Fitting a minibinder to a sigma-70 region 4 domain-containing protein

A surface that mixes charged and oily side chains poses a double problem: a binder must cover the nonpolar patches without stranding nearby charges away from water or a partner. The target here, an RNA polymerase sigma-70 region 4 domain-containing protein, presented such a site, mostly helical, with arginines set among leucines and phenylalanines.

Target sequence: MSQITDSLLKRARDGDQSAYDALFALHRDRALFFIRAKLGPAMREKVESQDVLQESYLMAVRDFKDFAGKDERAFQGWLYRIIENRLNDLGGFFAADKRQPVPIPASPPTGPFTAANRVEHREKVSQALDILSDDHREVLIHRFFMGLSAEETGELMGRSAGAIRKLSARALLELEKQL

Starting minibinder, 77 residues: SAFERILEIAREIAEEELGREPTEEELEQLRAGILLFRGYFEYFNPDVPFEEADEDEKKDGAMVGVEALAWWRAANA

Predicted starting complex, target first:
């Protein structure tokens, strides 16, 4: 785990709101991407993705005392479960779980939050994700965006952990061919 | 190191599938696949050192190596 992420998690656990805000800011773009993908066109007419993110942030602040994870990946998974719960509360989206495929938007997504997160890089990855098979895209979302284990992903996709690892490997190889 | 642990896992899987030890050229394909996995790991987890990959993630990396080798062998048949 990076020194910056370790420091922010430790400070947030000690009640430092600015450290929590910094953790949330690191994940903002990926969270917005996830929300937009999950909402769908009809609901985006009624609900702004920024509003879902803001509500999820407030719920996350309330519940942070219960977060037991040690690193950024655990924080990502925890935050995305809160977002999924919020999306479920809006009714009629996919269930409050992770069983539904997540379509990747055609427009440039916010993508993973990194120092190397540039528009041209994000556009290439987004375009490549759009042309993957539904299973390849779904497994990458669960394993890499949501941080689920191969066993957890397998429960959602109806496959064994070994099958998920093979599917993930093939998905990454196919993604690399498109870049 | 995480890379060497992943390579060890990949080599064991490859040996079972090949029925023999991989050649040096085949080992290089395993390494190439694992390097690809590292690149995507770092892309998706920019603040997590690759050395902190857990055992579940290391198995993912090993499978990328094995599948890269399988693809290479099919292309060079």
């Amino acid at each position: 785990m990076s020194q910056i992420t370790d420091s922010l998690l430790k400070r947030a656990r000690d009640g430092d709101q600015s450290a929590y805000d910094a953790l949330f800011a690191l994940h903002r773009d990926r969270a917005l991407f996830f929300i937009r993908a999950k909402l769908g066109p009809a609901m985006r007419e009624k609900v702004e993705s920024q509003d879902v993110l803001q509500e999820s942030y407030l719920m996350a602040v309330r519940d942070f005392k219960d977060f037991a994870g040690k690193d950024e990946r655990a924080f990502q998974g925890w935050l995305y479960r809160i977002i999924e719960n919020r999306l479920n509360d809006l009714g009629g989206f996919f269930a409050a779980d992770k069983r539904q495929p997540v379509p990747i938007p055609a427009s440039p997504p916010t993508g993973p939050f990194t120092a190397a997160n540039r528009v041209e890089h994000r556009e290439k990855v987004s375009q490549a994700l759009d042309i993957l098979s539904d299973d390849h895209r779904e497994v990458l979302i669960h394993r890499f965006f949501m941080g689920l284990s191969a066993e957890e992903t397998g429960e959602l996709m109806g496959r064994s952990a070994g099958a998920i690892r093979k599917l993930s490997a093939r998905a990454l190889l196919e993604l690399e061919k498109q870049l | 190191s995480a890379f060497e642990r992943i390579l060890e896992i990949a080599r064991e899987i490859a040996e079972e599938e090949l029925g023999r030890e991989p050649t040096e050229e085949e080992l290089e394909q395993l390494r190439a696949g694992i390097l690809l996995f590292r690149g995507y790991f770092e892309y998706f987890n920019p603040d997590v050192p690759f050395e902190e990959a857990d055992e579940d993630e290391k198995k993912d990396g090993a499978m990328v190596g094995v599948e890269a080798l399988a693809w290479w062998r099919a292309a060079n048949a």

All structures and binding effects described here came from computation, and none was measured. Each variant was made from, and compared with, the incumbent, meaning the best design up to that point. Swaps always refer to binder residues.

1. D60R was predicted to weaken binding greatly, and the starting design stayed. On binder helix 3, D60 had formed salt bridges with the target's R143 and R165. The variant had no reliable bound structure, but placing a positive charge beside those arginines probably turned attraction into repulsion.

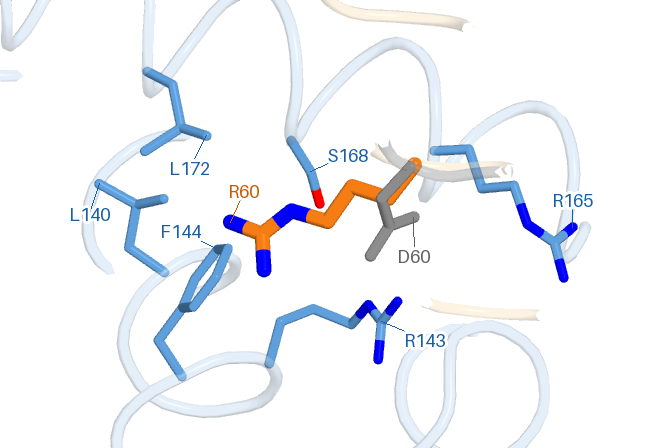
D60R is overlaid on the incumbent's pose near target R143 and R165, with the old side chain gray, the new one orange and target residues blue. Only one of the repeated predictions is pictured each time, with dashes for its possible hydrogen bonds; the text goes by what most predictions agree on, which may be fewer bonds.

2. D56Y ranked far lower and was dropped. Sitting a turn before position 60, the aspartate had paired with target R143 and R165, rested against S149 and hydrogen-bonded to the backbone of A150. No dependable pose emerged for the tyrosine, which lacked the charge and may have been too bulky for this polar niche.

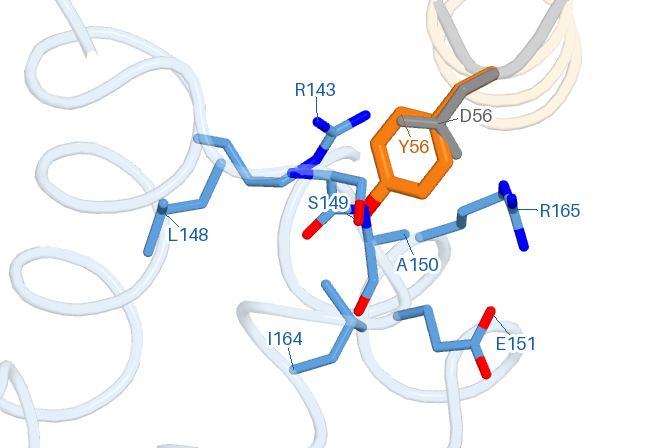
D56Y is superimposed on the incumbent's pose beside target R143, S149, A150 and R165.

3. With E67N, the modelled interface deteriorated sharply. Farther along helix 3, the glutamate had lain against target K166, A169 and R170, forming a salt bridge with the last. The shorter, neutral asparagine presumably gave up both reach and attraction, although the variant's placement was too uncertain to confirm this.

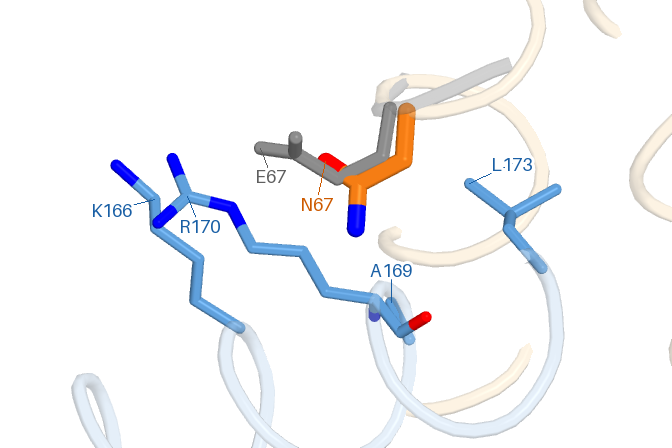
E67N appears on the incumbent's pose with target K166, A169, R170 and L173.

4. F37M+Y43L+F44Y was far inferior by the score. These helix 2 positions had all presented rings: F37 to target F144, Y43 to target H121 and V125, and F44 to target F144 and F145. Disrupted aromatic packing was a plausible cause, but with simultaneous swaps and no trustworthy pose, none could be singled out.

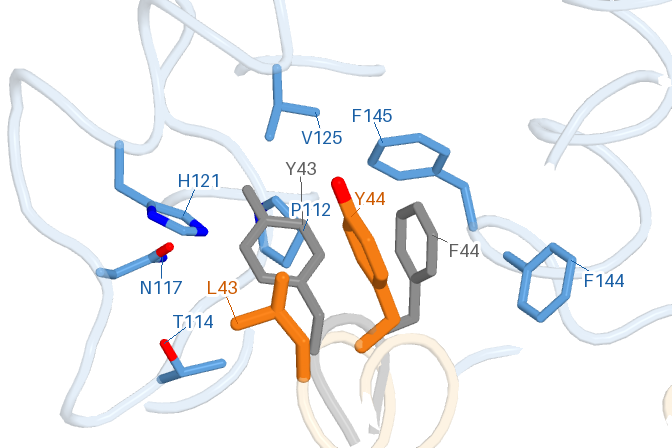
F44Y and Y43L are laid onto the incumbent's pose among target H121, V125, F144 and F145.

5. L36I+F44W+V64M was expected to reduce affinity substantially. Binder L36 had touched target L173 and E176, binder V64 had met target A169 and L173, and binder F44 had occupied the phenylalanine patch. Every replacement was hydrophobic, yet the complex could not be modelled with confidence, suggesting that shape mattered as well as oiliness.

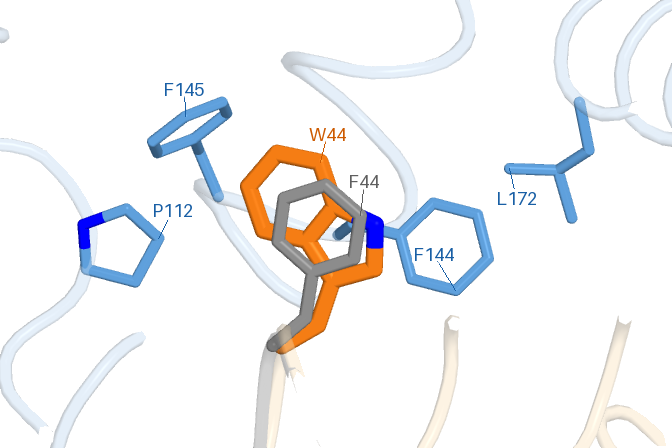
F44W is overlaid on the incumbent's pose near target F144, F145 and L172.

6. Y40N ranked far below the incumbent, still the starting design. The helix 2 tyrosine had covered target L172 and L175 and hydrogen-bonded to E176. The variant found no convincing placement. One possible reason was that an amide beside leucines would lose water without gaining hydrogen-bond partners.

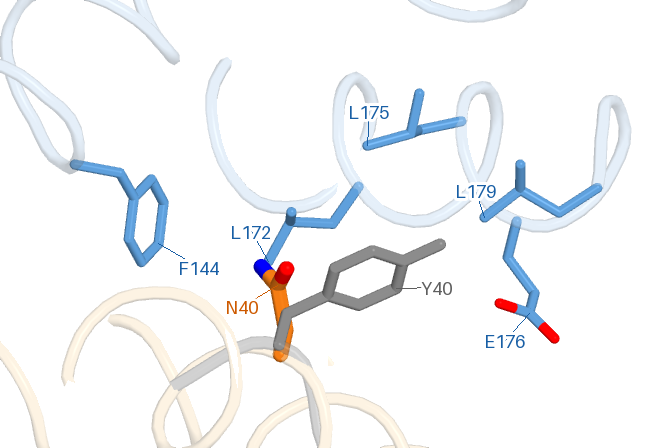
Y40N is set onto the incumbent's pose beside target L172, L175 and E176.

7. F44M+N45D+V48N was predicted to weaken binding severely. Besides removing the ring that met target F144 and F145, it altered the following binder loop, where N45 had grazed target R73 and V48 had leaned on it. The new contacts could not be established. Each variant that changed F44 had fared badly, though always with other swaps present.

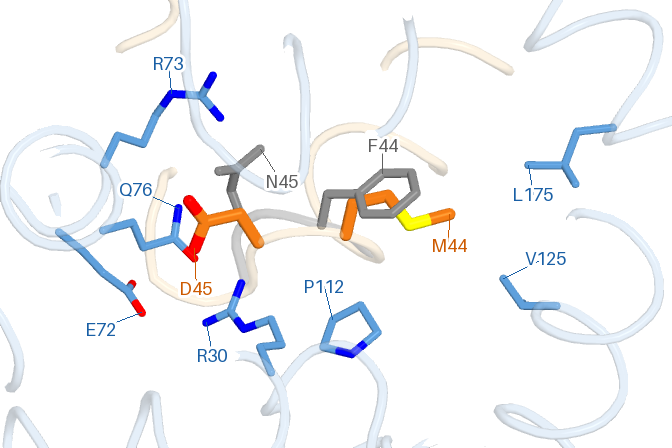
F44M and N45D are shown on the incumbent's pose with target R30, E72, R73 and L175.

8. Y40A improved the modelled interface and gave a new incumbent. Alanine kept contact with target L172 while giving up L175 and the hydrogen bond to E176. Elsewhere, binder L36 reached target L172, and binder D54 gained a salt bridge with target R73. The ring was therefore dispensable, pointing to polarity as the likelier trouble with asparagine. A small nonpolar group may have let the helix settle more comfortably.

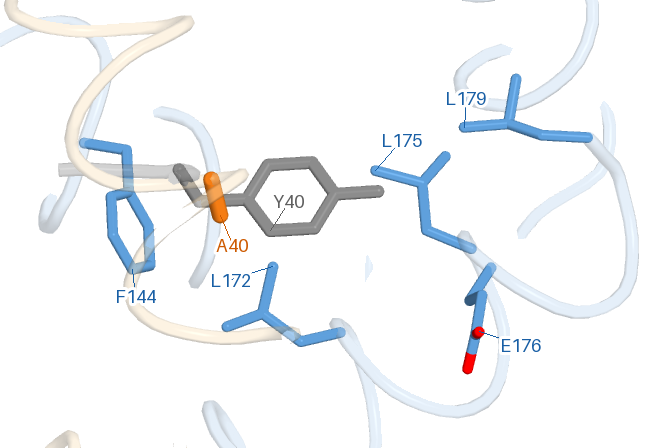
Y40A is shown with target L172, L175 and E176.

9. Adding Y43L ranked lower, so the tyrosine stayed. Its ring had spanned target H121 and V125, whereas leucine reached only V125. Binder L36 also lost target L172, and a new backbone hydrogen bond between binder D56 and target R165 evidently did not compensate. This patch seemed to suit a long, flat side chain.

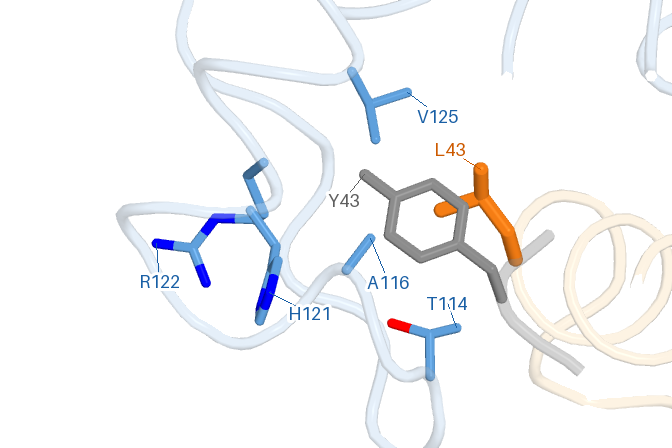
Y43L is seen against target H121, R122 and V125.

10. E57M was predicted to strengthen binding greatly and was carried forward with Y40A. This helix 3 position traded a salt bridge with target R73 for packing against target F144. Binder D56 gained backbone hydrogen bonds with target R143 and R165, while binder D54 lost its bridge to R73. Flexible, nonpolar methionine on an aromatic ring was apparently worth more than those ion pairs, which must compete with water.

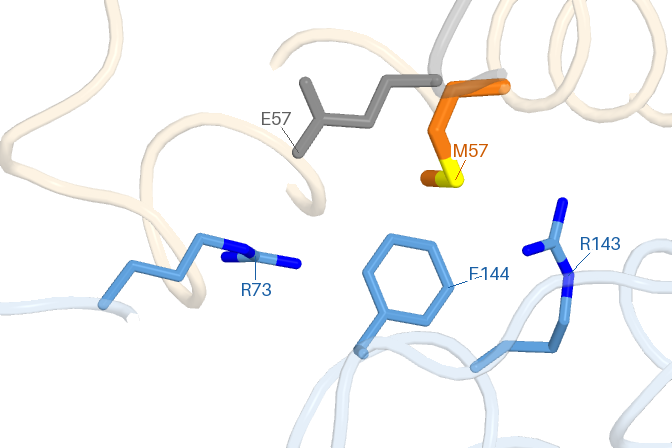
E57M is drawn with target R73, R143 and F144.

11. G39I made the modelled interface deteriorate markedly and was discarded. The helix 2 glycine had only brushed target F113. Isoleucine made no lasting contact, and binder L36, A40 and Y43 all lost their packing against F113. Glycine may have left room for that ring, which a branched side chain then crowded out.

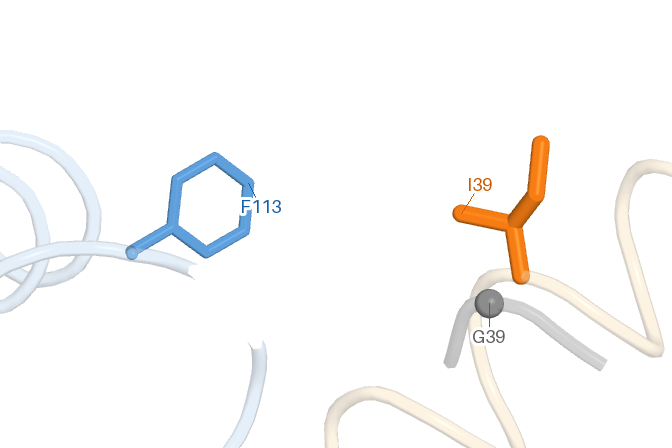
G39I is shown beside target F113.

12. L36M+D47N+W71D was superior by the score, and all three swaps entered the incumbent. Methionine at 36 kept target L173 and E176 and exchanged F113 for L172. In the binder loop, D47 had sat near the like-charged target E72, whereas asparagine hydrogen-bonded to the backbone of target L26. On helix 3, position 71 gave up packing against target L173 and K177 for a salt bridge with R170. Binder F37, F44 and V64 also gained contact with target L172, L175 and L173, respectively. Each swap made chemical sense, but their contributions could not be separated.

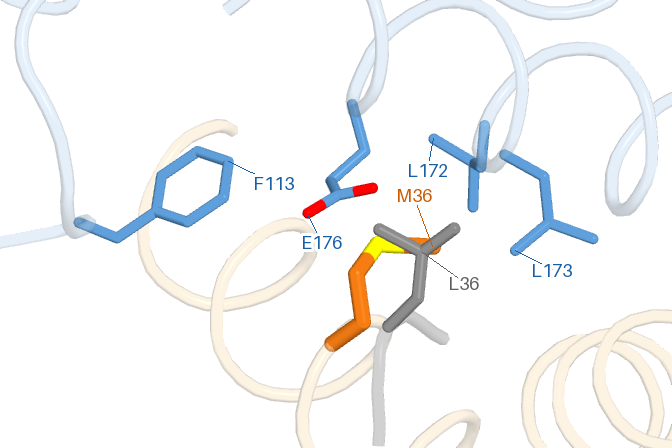
L36M appears among target F113, L172, L173 and E176.

13. L35E+Y43I+D56E was expected to reduce affinity and was not kept. Position 35 had no stable target contact before or after. Isoleucine at 43 retained target V125 but lost F113, H121 and R122. Glutamate at 56 preserved the salt bridges and the bond to target A150, but lost S149 and the backbone hydrogen bond with R143. Binder D60 also lost its hydrogen bond to target S168, while binder E52 picked up target M1. The shrunken contact at 43 echoed Y43L, though the longer acid may also have contributed.

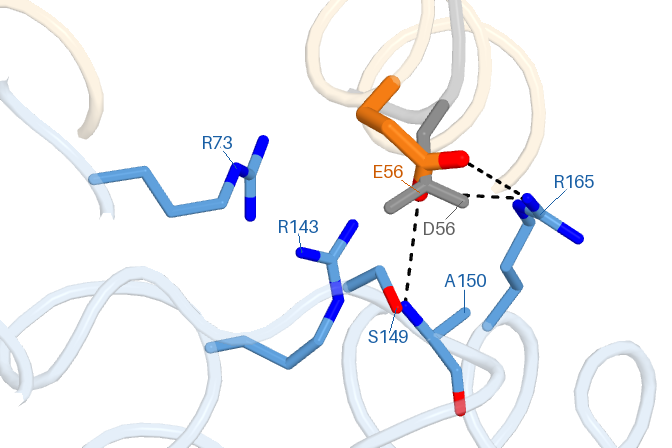
D56E is pictured with target R143, S149, A150 and R165.

14. P49M left the ranking essentially unchanged, and the incumbent stood. The loop proline had only skimmed target M1, and methionine found no consistent partner. New contacts between binder N47 and target E72, and a backbone hydrogen bond between binder E67 and target R170, brought no clear benefit.

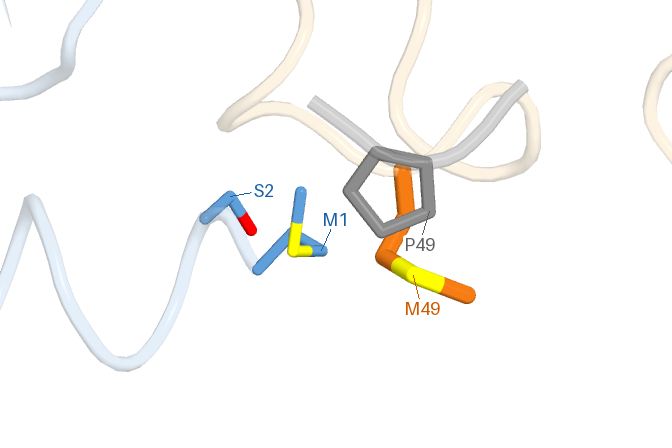
P49M is shown near target M1 and S2.

15. G39D+E52L+A68G ranked far lower and yielded no reliable pose. Binder G39 and A68 had lightly touched target F113 and L173, respectively, and binder E52, in the loop, had hydrogen-bonded to target S2. Crowding at 39 would fit the G39I result, but removing that hydrogen bond or loosening helix 3 with glycine could also have mattered.

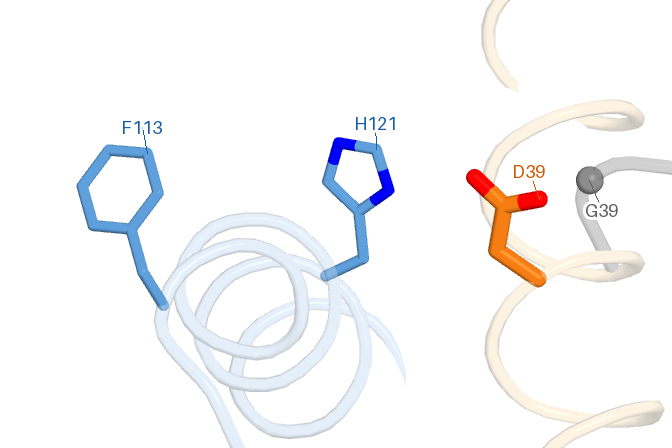
G39D is displayed with target F113 and H121.

16. N47K made no appreciable difference to predicted binding and was not adopted. The asparagine's hydrogen bond to the backbone of target L26 disappeared, and lysine formed no steady contact in its place. That bond therefore seemed to contribute little.

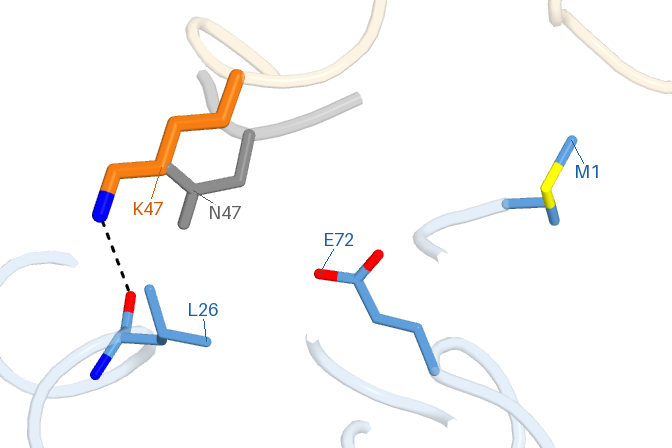
N47K is drawn near target M1, L26 and E72.

The best design overall carried L36M+Y40A+D47N+E57M+W71D. It ranked far higher than the start, and its interface was predicted with confidence.

Final sequence: SAFERILEIAREIAEEELGREPTEEELEQLRAGILMFRGAFEYFNPNVPFEEADEDMKKDGAMVGVEALADWRAANA

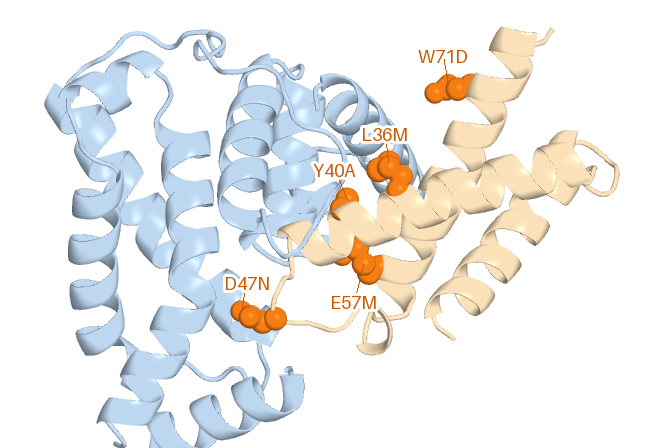
The whole final complex is shown with the target pale blue, the binder pale orange and the side chains that differ from the start as orange spheres.

The predictions favored a binder whose helix 3 presented acids to the target's arginines: aspartates at 56 and 60 for R143 and R165, and glutamate at 67 for R170. Aspartate at 71 also met R170, although it was tested only in combination. Position 57 did better with methionine against target F144 than with a salt bridge, and binder M63 and V64 supplied nonpolar packing around target A169.

On helix 2, the predictions favored tyrosine at 43 across target F113, H121, R122 and V125, alanine at 40 against target L172, and glycine at 39. Less directly, they supported phenylalanine at 44 against target F144 and F145, and methionine at 36 against target L172 and L173. Binder loop positions 47 and 49 appeared more forgiving. The changes to avoid were removing or reversing the charge at 56, 60 or 67, replacing the ring at 43 with a branched aliphatic group, placing a polar amide at 40, and adding bulk at 39.